# Fitting a minibinder to an endonuclease-reverse transcriptase

The surface covered by this 94-residue minibinder was mostly helical. The target, a chain from an endonuclease-reverse transcriptase, offered stretches of leucine, isoleucine and alanine, interspersed with aromatic and charged side chains.

Target sequence: MTNNTTGISTDIRVNGEKLDLINRFKYLREIIADEGSEPEILARIAQTAAALAKLKNIWNDRNIALSSNIRLMRSLVMSTFLYACESWTLTADTERRIQAMEMRCLRKLLGIAYRDRISNEEVRNRTRQAIGPHEDLLIAVKRRKLKW

Starting binder: MSELSKVFKKAAAKYGYKISDKQLELELKRGLYLHRFERLMEFEDVLSEEEQKKFDEMIEAVKNETDNEKLEEKGKETYEEMKKVLVERFKELQ

Predicted complex (target, then binder):
Amino acid sequence: MTNNTTGISTDIRVNGEKLDLINRFKYLREIIADEGSEPEILARIAQTAAALAKLKNIWNDRNIALSSNIRLMRSLVMSTFLYACESWTLTADTERRIQAMEMRCLRKLLGIAYRDRISNEEVRNRTRQAIGPHEDLLIAVKRRKLKW
Amino acid sequence: MSELSKVFKKAAAKYGYKISDKQLELELKRGLYLHRFERLMEFEDVLSEEEQKKFDEMIEAVKNETDNEKLEEKGKETYEEMKKVLVERFKELQ
Repeated sequence: MTNNTTGISTDIRVNGEKLDLINRFKYLREIIADEGSEPEILARIAQTAAALAKLKNIWNDRNIALSSNIRLMRSLVMSTFLYACESWTLTADTERRIQAMEMRCLRKLLGIAYRDRISNEEVRNRTRQAIGPHEDLLIAVKRRKLKW
Repeated sequence: MSELSKVFKKAAAKYGYKISDKQLELELKRGLYLHRFERLMEFEDVLSEEEQKKFDEMIEAVKNETDNEKLEEKGKETYEEMKKVLVERFKELQ
């Protein structure tokens, strides 16, 4: 039965859904427009580092510990990112993307899927268990940029 | 791109980690496409189950490809198809 109880109620629900669809479509277009942007370059570095860390059995020794994989990934990402970001201005948006990138890489190395609903705090705890206390990537970036 | 890969190789070598140019370019290319797919699949809820399964299979093919030219072909084809289908679904919903 089409809802004929209230035209006002139906209009409100339709208008809310239409506005949500309009906003989501705008977001989709923004994602597409980001091709070749600095955020995409960062994601490329992160994916590459994580993939290479996972391929260590092909490269060297099958028995390389998880802790070594995480250290290698972080070193590759940090060195490459600091070179690429030398001319970038750190904004709140850039800082958010750096943290998101690090979390994605750590999840991949720890074998954590999105559906596991593991918080960023817990990801950091597991990383600490594997490599001990460590500096967040964002903090390391800020420290390095202050050196000029 | 080649500037970034040079920096990546220098950083890797600093830590005793060797990677061939061919393998690095393959992984950089894979990383680009997988990132793009992840962003677009944030909208998977507007896709049918059949479309979701199709894209999952295409993404898996990109994850497993070991040839540079085939990876580029598969990555580009998948990304363009995702963009096309998602744009069509949003236009239909409006």

At the start, the binder's first helix lay against target Leu52, Leu76 and Thr80, its second ran past target Arg44 and Ile31, and its fourth covered target Leu21, Phe25 and Leu28. All structures and binding outcomes here were computed, not measured. Each variant was compared with the parent, the best design up to that point, and its substitutions were kept only if it improved on that parent.

## Met1Lys and Lys18Leu

Our model suggested that Met1Lys with Lys18Leu hindered recognition of the target. Binder Met1 had rested on target Arg44, while binder Lys18 only grazed target Trp59. The variant could not be placed reliably. A lysine beside that arginine might be repelled, though either substitution could have been responsible.

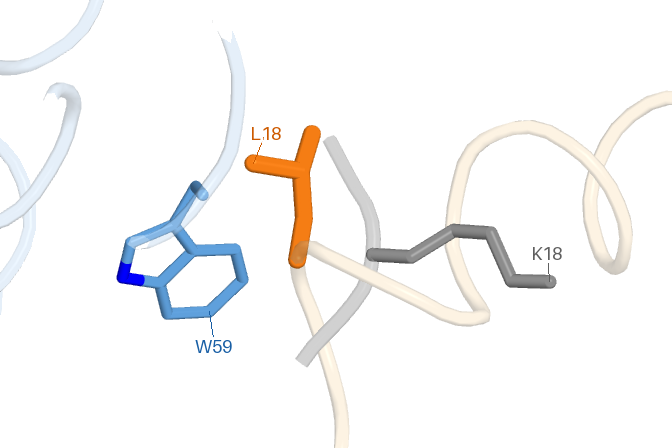
Lys18Leu near target Trp59, overlaid on the parent's pose, with the old side chain gray, the new one orange and target residues blue. In every panel, a dashed line is a polar contact in that particular model; the description keeps to bonds found in a majority of the models.

## Tyr15Leu and Ile19Lys

With Tyr15Leu and Ile19Lys, predicted binding came out much weaker. Binder Tyr15 had touched target Ser75, and binder Ile19 had nestled against target Leu52 and Trp59. No dependable pose emerged, perhaps because a charged lysine suited those greasy neighbors poorly.

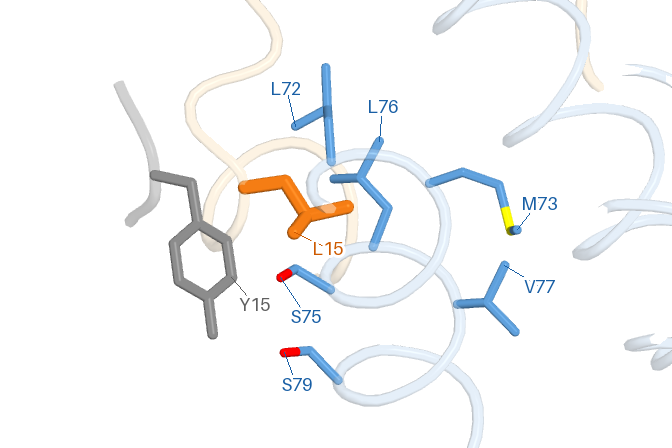
Tyr15Leu overlaid on the parent's pose, near target Leu72, Ser75 and Leu76.

## Leu40Pro and Lys83Glu

Leu40Pro and Lys83Glu together greatly weakened the modelled interaction, leaving the binder's position uncertain. Binder Leu40 had barely reached the target, but proline tends to disrupt helices. Binder Lys83 had touched target Ile32 and formed a salt bridge with target Glu35, which a glutamate could repel.

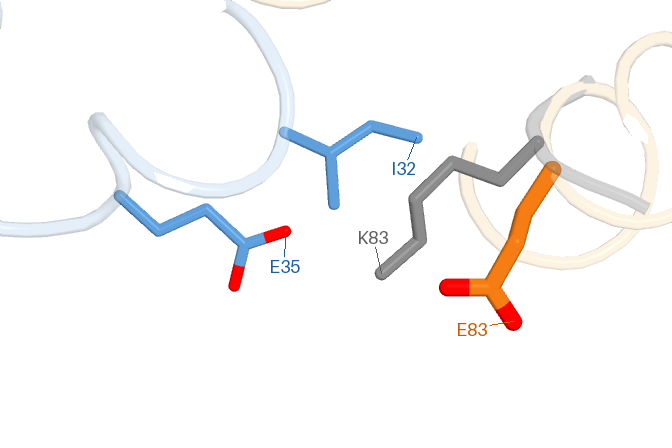
Lys83Glu overlaid on the parent's pose, beside target Ile32 and Glu35.

## Leu86Trp and Leu93Asn

Predicted binding after Leu86Trp and Leu93Asn was weaker, with no trustworthy pose. These fourth-helix leucines had met target Leu28 and Leu21, respectively. Tryptophan may have been too bulky for the first contact, or asparagine too polar for the second.

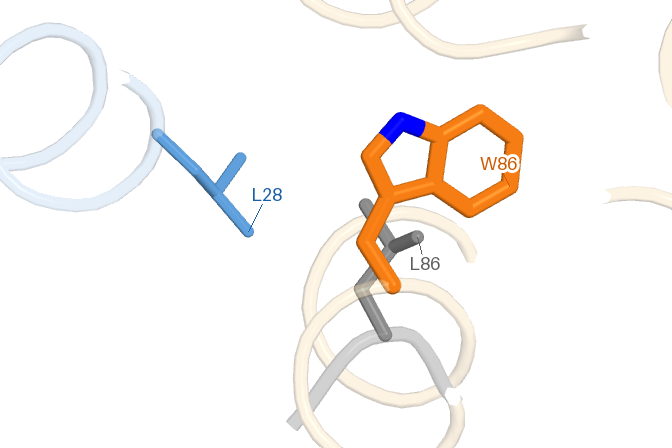
Leu86Trp beside target Leu28.

## His35Asp and Glu42Asp

The computed verdict on His35Asp with Glu42Asp was greatly improved binding. In the second helix, binder His35 had leaned on target Ala43, whereas Asp35 met target Leu42 and Ala46. Binder residue 42 stayed at the fringe, near target Arg24.

The binder also shifted: its Leu4 traded target Ile45 for Arg44 and Gln47, and its Phe8 traded target Ala49 for Ala51. Shorter side chains may have allowed a better overall fit, but neither was tested alone. This variant became the parent.

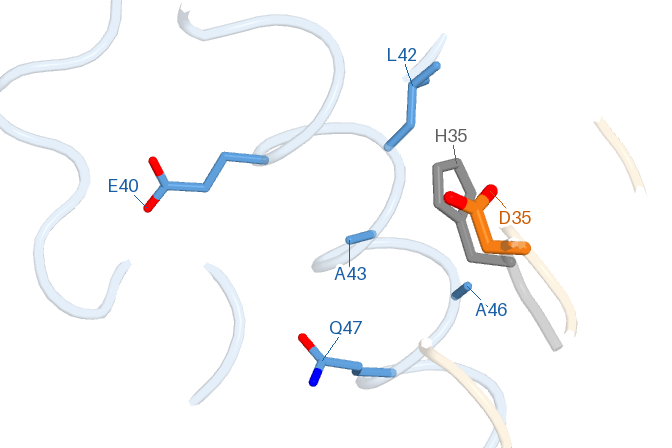
His35Asp with target Leu42, Ala43 and Ala46.

## Val7Lys and Tyr15Phe

Val7Lys with Tyr15Phe was predicted to reduce affinity sharply. In the parent, binder Val7 sat against target Ser79 and Tyr83, and binder Tyr15 against target Arg71, Leu72 and Ser75. The variant found no convincing pose, possibly owing to the new charge or the missing hydroxyl.

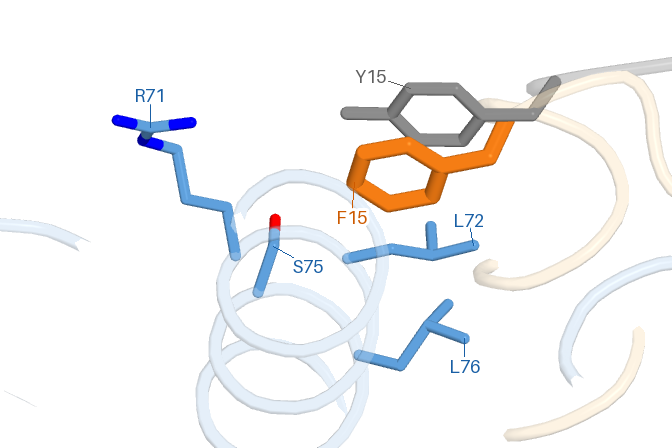
Tyr15Phe near target Arg71, Leu72 and Ser75.

## Val7Thr and Phe90Trp

The model suggested that Val7Thr with Phe90Trp severely hindered recognition, and it could not settle on a placement. Threonine added polarity where binder Val7 had met target Ser79 and Tyr83. Binder Phe90 had fitted against target Arg24, Phe25 and Leu28, where a larger ring may have lacked room.

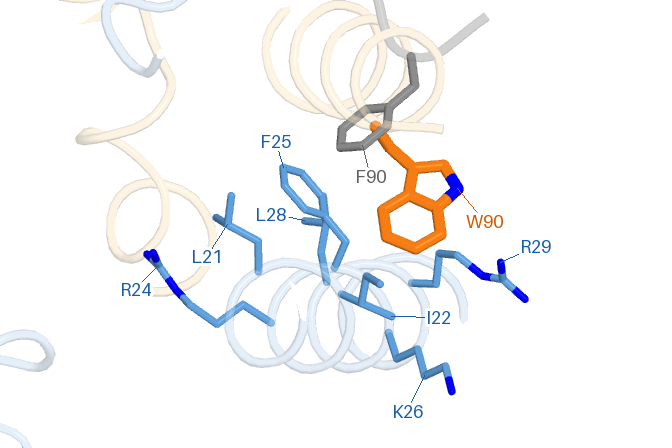
Phe90Trp among target Leu21, Arg24, Phe25 and Leu28.

## Gly31Phe

With Gly31Phe alone, expected binding came out far weaker. Binder Gly31, in the second helix, had lightly brushed target Ala46, Gln47 and Ala50. The variant had no reliable pose, suggesting that the helices approached too closely here to admit an aromatic ring.

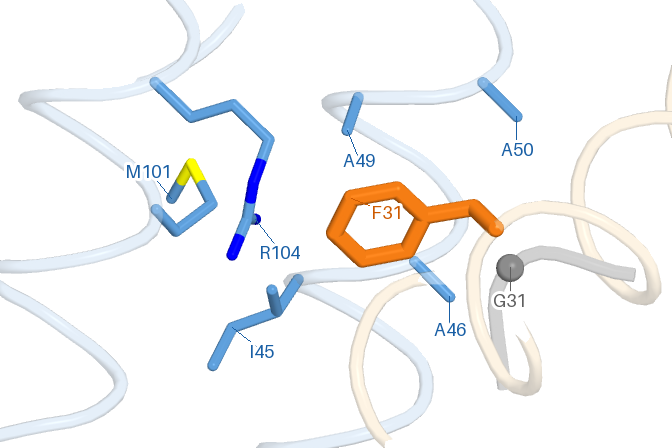
Gly31Phe facing target Ala46, Ala49 and Ala50.

## Tyr17Trp and Lys83Arg

Tyr17Trp and Lys83Arg substantially weakened the predicted interaction. In the binder's loop, Tyr17 had touched target Ile58 and Leu72; Trp17 kept Ile58 but exchanged Leu72 for Leu55. Binder Arg83 met target Ile32, as the lysine had. The pose moved and binder Gln23 left target Lys54, so the larger ring may have unseated neighboring contacts.

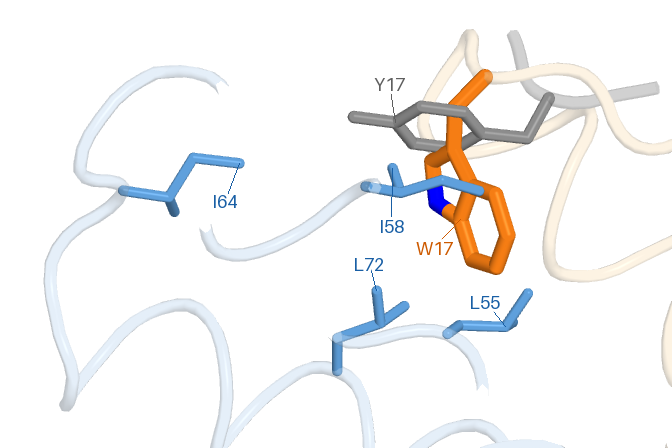
Tyr17Trp with target Leu55, Ile58 and Leu72.

## Tyr79Arg

Modelled binding after Tyr79Arg was much weaker. Binder Tyr79, in the fourth helix, had skimmed target Ile31 and Ile32, whereas the arginine formed a salt bridge with target Glu35. The binder shifted, its Phe8 and Ile19 losing target Leu55 and its Leu4 losing target Tyr83. That lost packing probably outweighed the new charge pair.

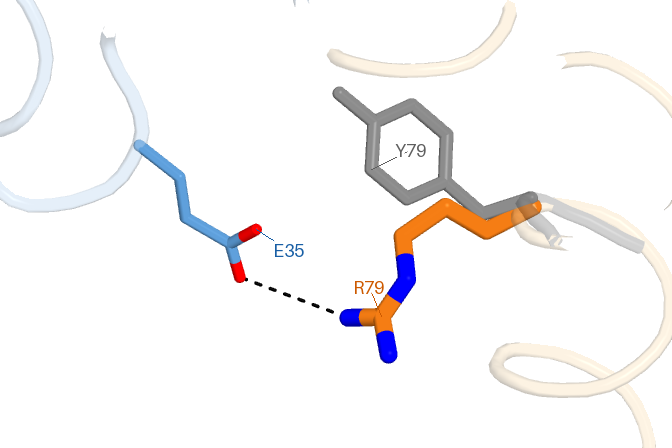
Tyr79Arg beside target Glu35, with the old binder overlaid on the new pose.

## Val87Ile and Phe90Leu

The model's verdict on Val87Ile with Phe90Leu was reduced binding. Binder residue 87 switched from target Phe25 to Ile32. Binder Leu90 kept target Phe25 and Leu28 but lost the ring's contact with Arg24. Both substitutions remained hydrophobic, which suggests that shape mattered here too.

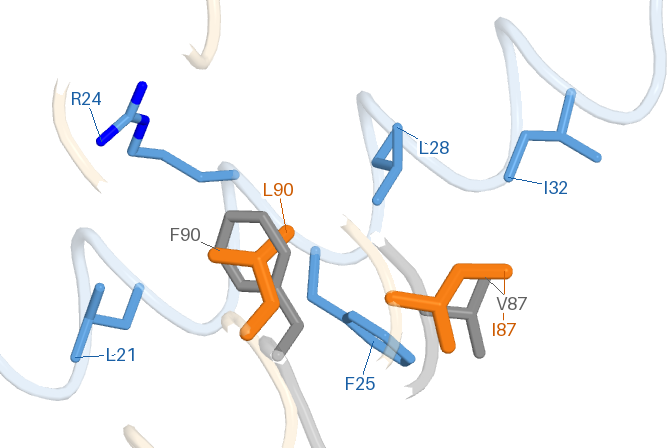
Val87Ile and Phe90Leu near target Arg24, Phe25, Leu28 and Ile32.

## Gln23Glu

Gln23Glu was predicted to enhance affinity. This residue in the binder's second helix lay against target Lys54 both before and after. Glutamate is about the size of glutamine but negatively charged, so it probably added attraction to the lysine without disturbing the fit. The substitution was carried forward.

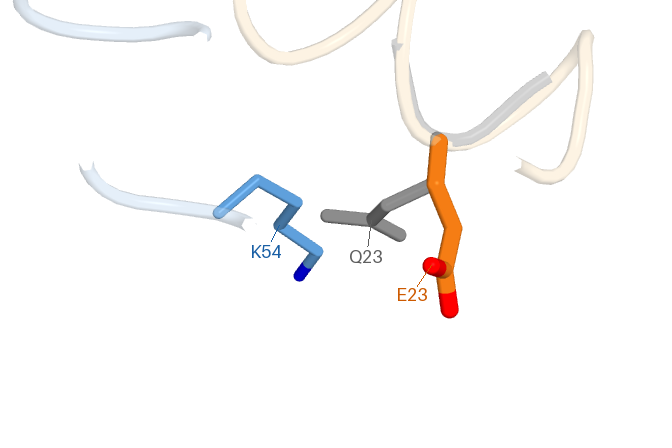
Gln23Glu beside target Lys54.

## Leu4His and Leu28Gln

Our model suggested that Leu4His with Leu28Gln strongly hindered recognition. Binder His4 gained hydrogen bonds to target Thr48 and the backbone of target Thr80, but lost the leucine's contact with target Tyr83. Binder residue 28 still met target Gln47, while binder Phe8 lost target Leu55. The hydrogen bonds apparently did not repay the loss of hydrophobic packing.

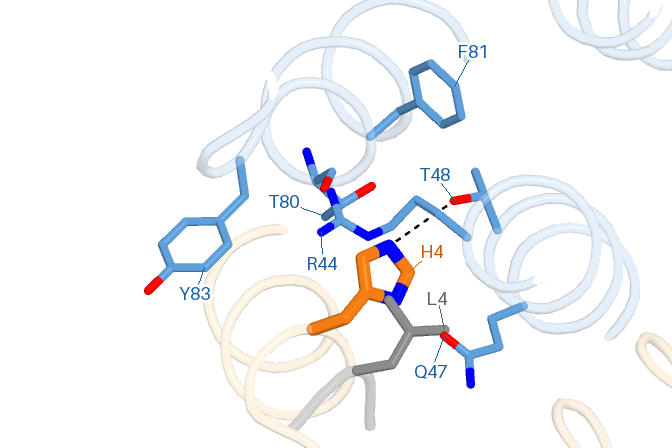
Leu4His among target Gln47, Thr48, Thr80 and Tyr83.

## Leu28Phe and Gly31Ala

With Leu28Phe and Gly31Ala, computed binding came out stronger. Binder Leu28 had touched only target Gln47; Phe28 also reached target Ala51 and Thr80 and made a backbone hydrogen bond with Gln47. Binder Ala31 settled against target Ala46 and Gln47, plausibly filling a gap too narrow for phenylalanine. Although binder Phe8 lost target Leu52 and binder Leu32 lost target Gln47, the pair entered the parent.

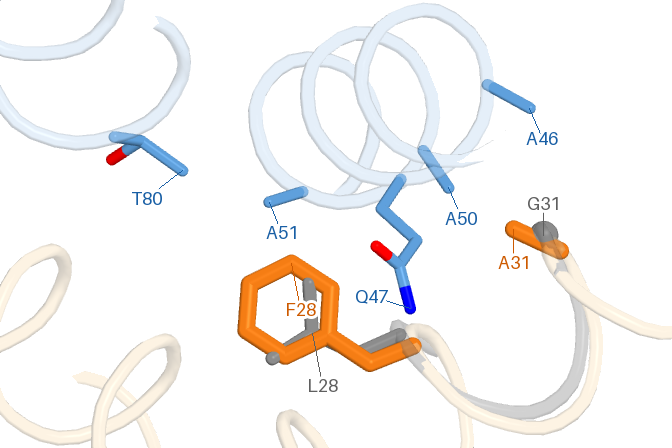
Leu28Phe and Gly31Ala against target Ala46, Gln47, Ala51 and Thr80.

## Tyr15Phe and Phe28Leu

Tyr15Phe and Phe28Leu greatly weakened the predicted interaction. Binder Phe15 kept the tyrosine's contacts with target Leu72 and Ser75. Restoring leucine at binder position 28 gave up target Ala51, Thr80 and the hydrogen bond with Gln47. That points toward the lost ring, although Tyr15Phe had also appeared in an earlier poor variant.

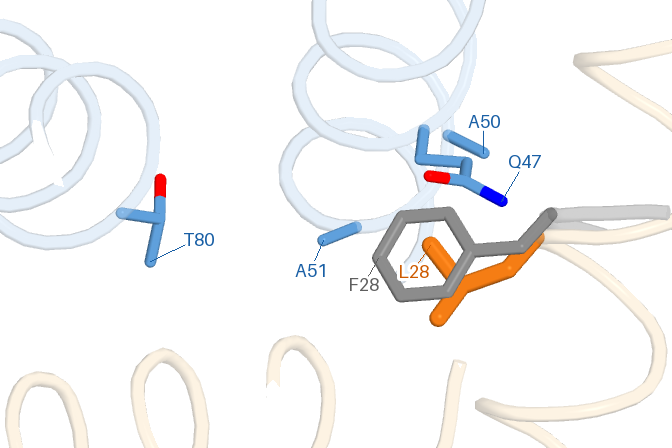
Phe28Leu near target Gln47, Ala51 and Thr80.

## Asp56Thr and Leu93Phe

Expected binding after Asp56Thr and Leu93Phe was about the same, so the parent stayed. Binder residue 56, in the third helix, had no lasting target contact in either form, and binder Phe93 met target Leu21 just as leucine had. Elsewhere, a salt bridge between binder Arg39 and target Asp34 may have offset lost packing on target Leu21 and Phe25.

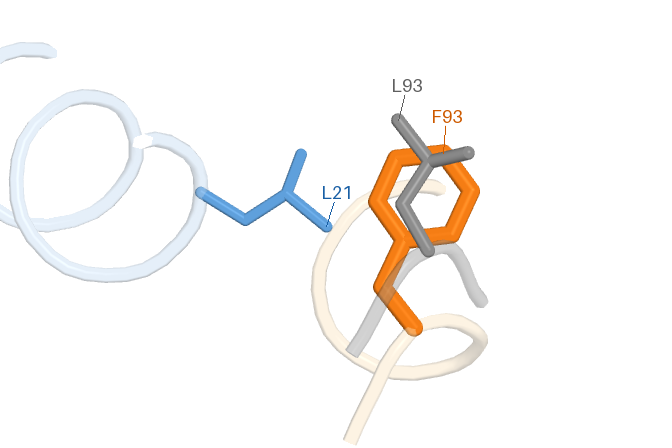
Leu93Phe beside target Leu21.

## Phe8Ile and Tyr17Phe

The predicted verdict on Phe8Ile with Tyr17Phe was greatly reduced binding. Binder Phe8 had spanned target Ala51, Leu76 and Thr80; Ile8 reached only Gln47 and Ala51. Binder Phe17 kept target Ile58 but left Leu72 for Leu55 and Asn57. The pose shifted, and binder Leu4 and Val7 both lost target Tyr83, suggesting a poorly anchored first helix.

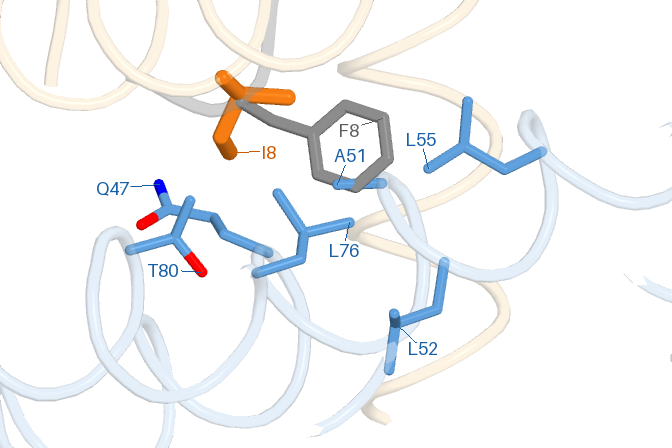
Phe8Ile near target Gln47, Ala51, Leu76 and Thr80.

## Glu25Asp and Tyr79Arg

Glu25Asp with Tyr79Arg was predicted to enhance affinity, and both were kept. Binder Tyr79 had grazed target Ile31, but neither new residue held a steady target contact. Instead, binder Arg36 gained a salt bridge with target Asp34 and a hydrogen bond to the backbone of target Pro39.

Tyr79Arg alone had fared badly in an earlier parent, where it paired with target Glu35 and the pose moved. The contacts do not reveal whether Glu25Asp or the intervening substitutions made the difference.

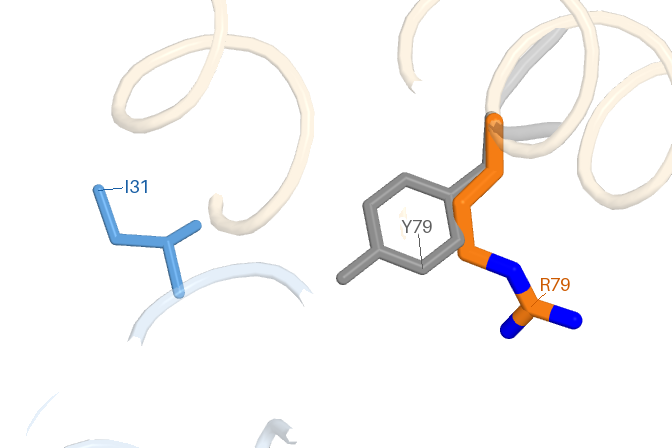
Tyr79Arg near target Ile31.

## The final design

That last variant was the best overall, with a confidently modelled interface and far better predicted binding than the start. It carried Gln23Glu, Glu25Asp, Leu28Phe, Gly31Ala, His35Asp, Glu42Asp and Tyr79Arg.

Final binder: MSELSKVFKKAAAKYGYKISDKELDLEFKRALYLDRFERLMDFEDVLSEEEQKKFDEMIEAVKNETDNEKLEEKGKETREEMKKVLVERFKELQ

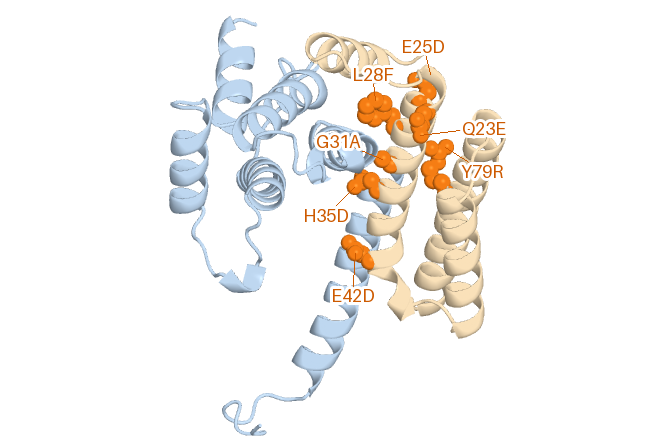
The final complex, with the target pale blue, the binder pale orange and side chains that differ from the start as orange spheres.

## What this target wants

The predictions favored hydrophobic coverage of two regions, though most evidence came from paired substitutions. Around target Gln47, Ala51, Leu76, Thr80 and Tyr83, they favored binder Leu4 and Val7 with phenylalanines at 8 and 28, flanked by tyrosines at 15 and 17 against target Leu72. Across target Leu21, Phe25 and Leu28, they favored binder Leu86, Val87 and Phe90, with leucine or phenylalanine at 93.

Between those regions, the models preferred a small residue at binder position 31, facing target Ala46, and short aspartates at binder positions 35 and 42. Complementary charges completed the final interface: binder Glu23 paired with target Lys54, binder Arg36 with target Asp34, and binder Asp45 with target Arg24.

The predictions argued against bulk at binder position 31, polar replacements for its hydrophobic anchors, and resizing its rings at 8, 17, 28 and 90. New salt bridges and hydrogen bonds looked most useful when the surrounding packing survived.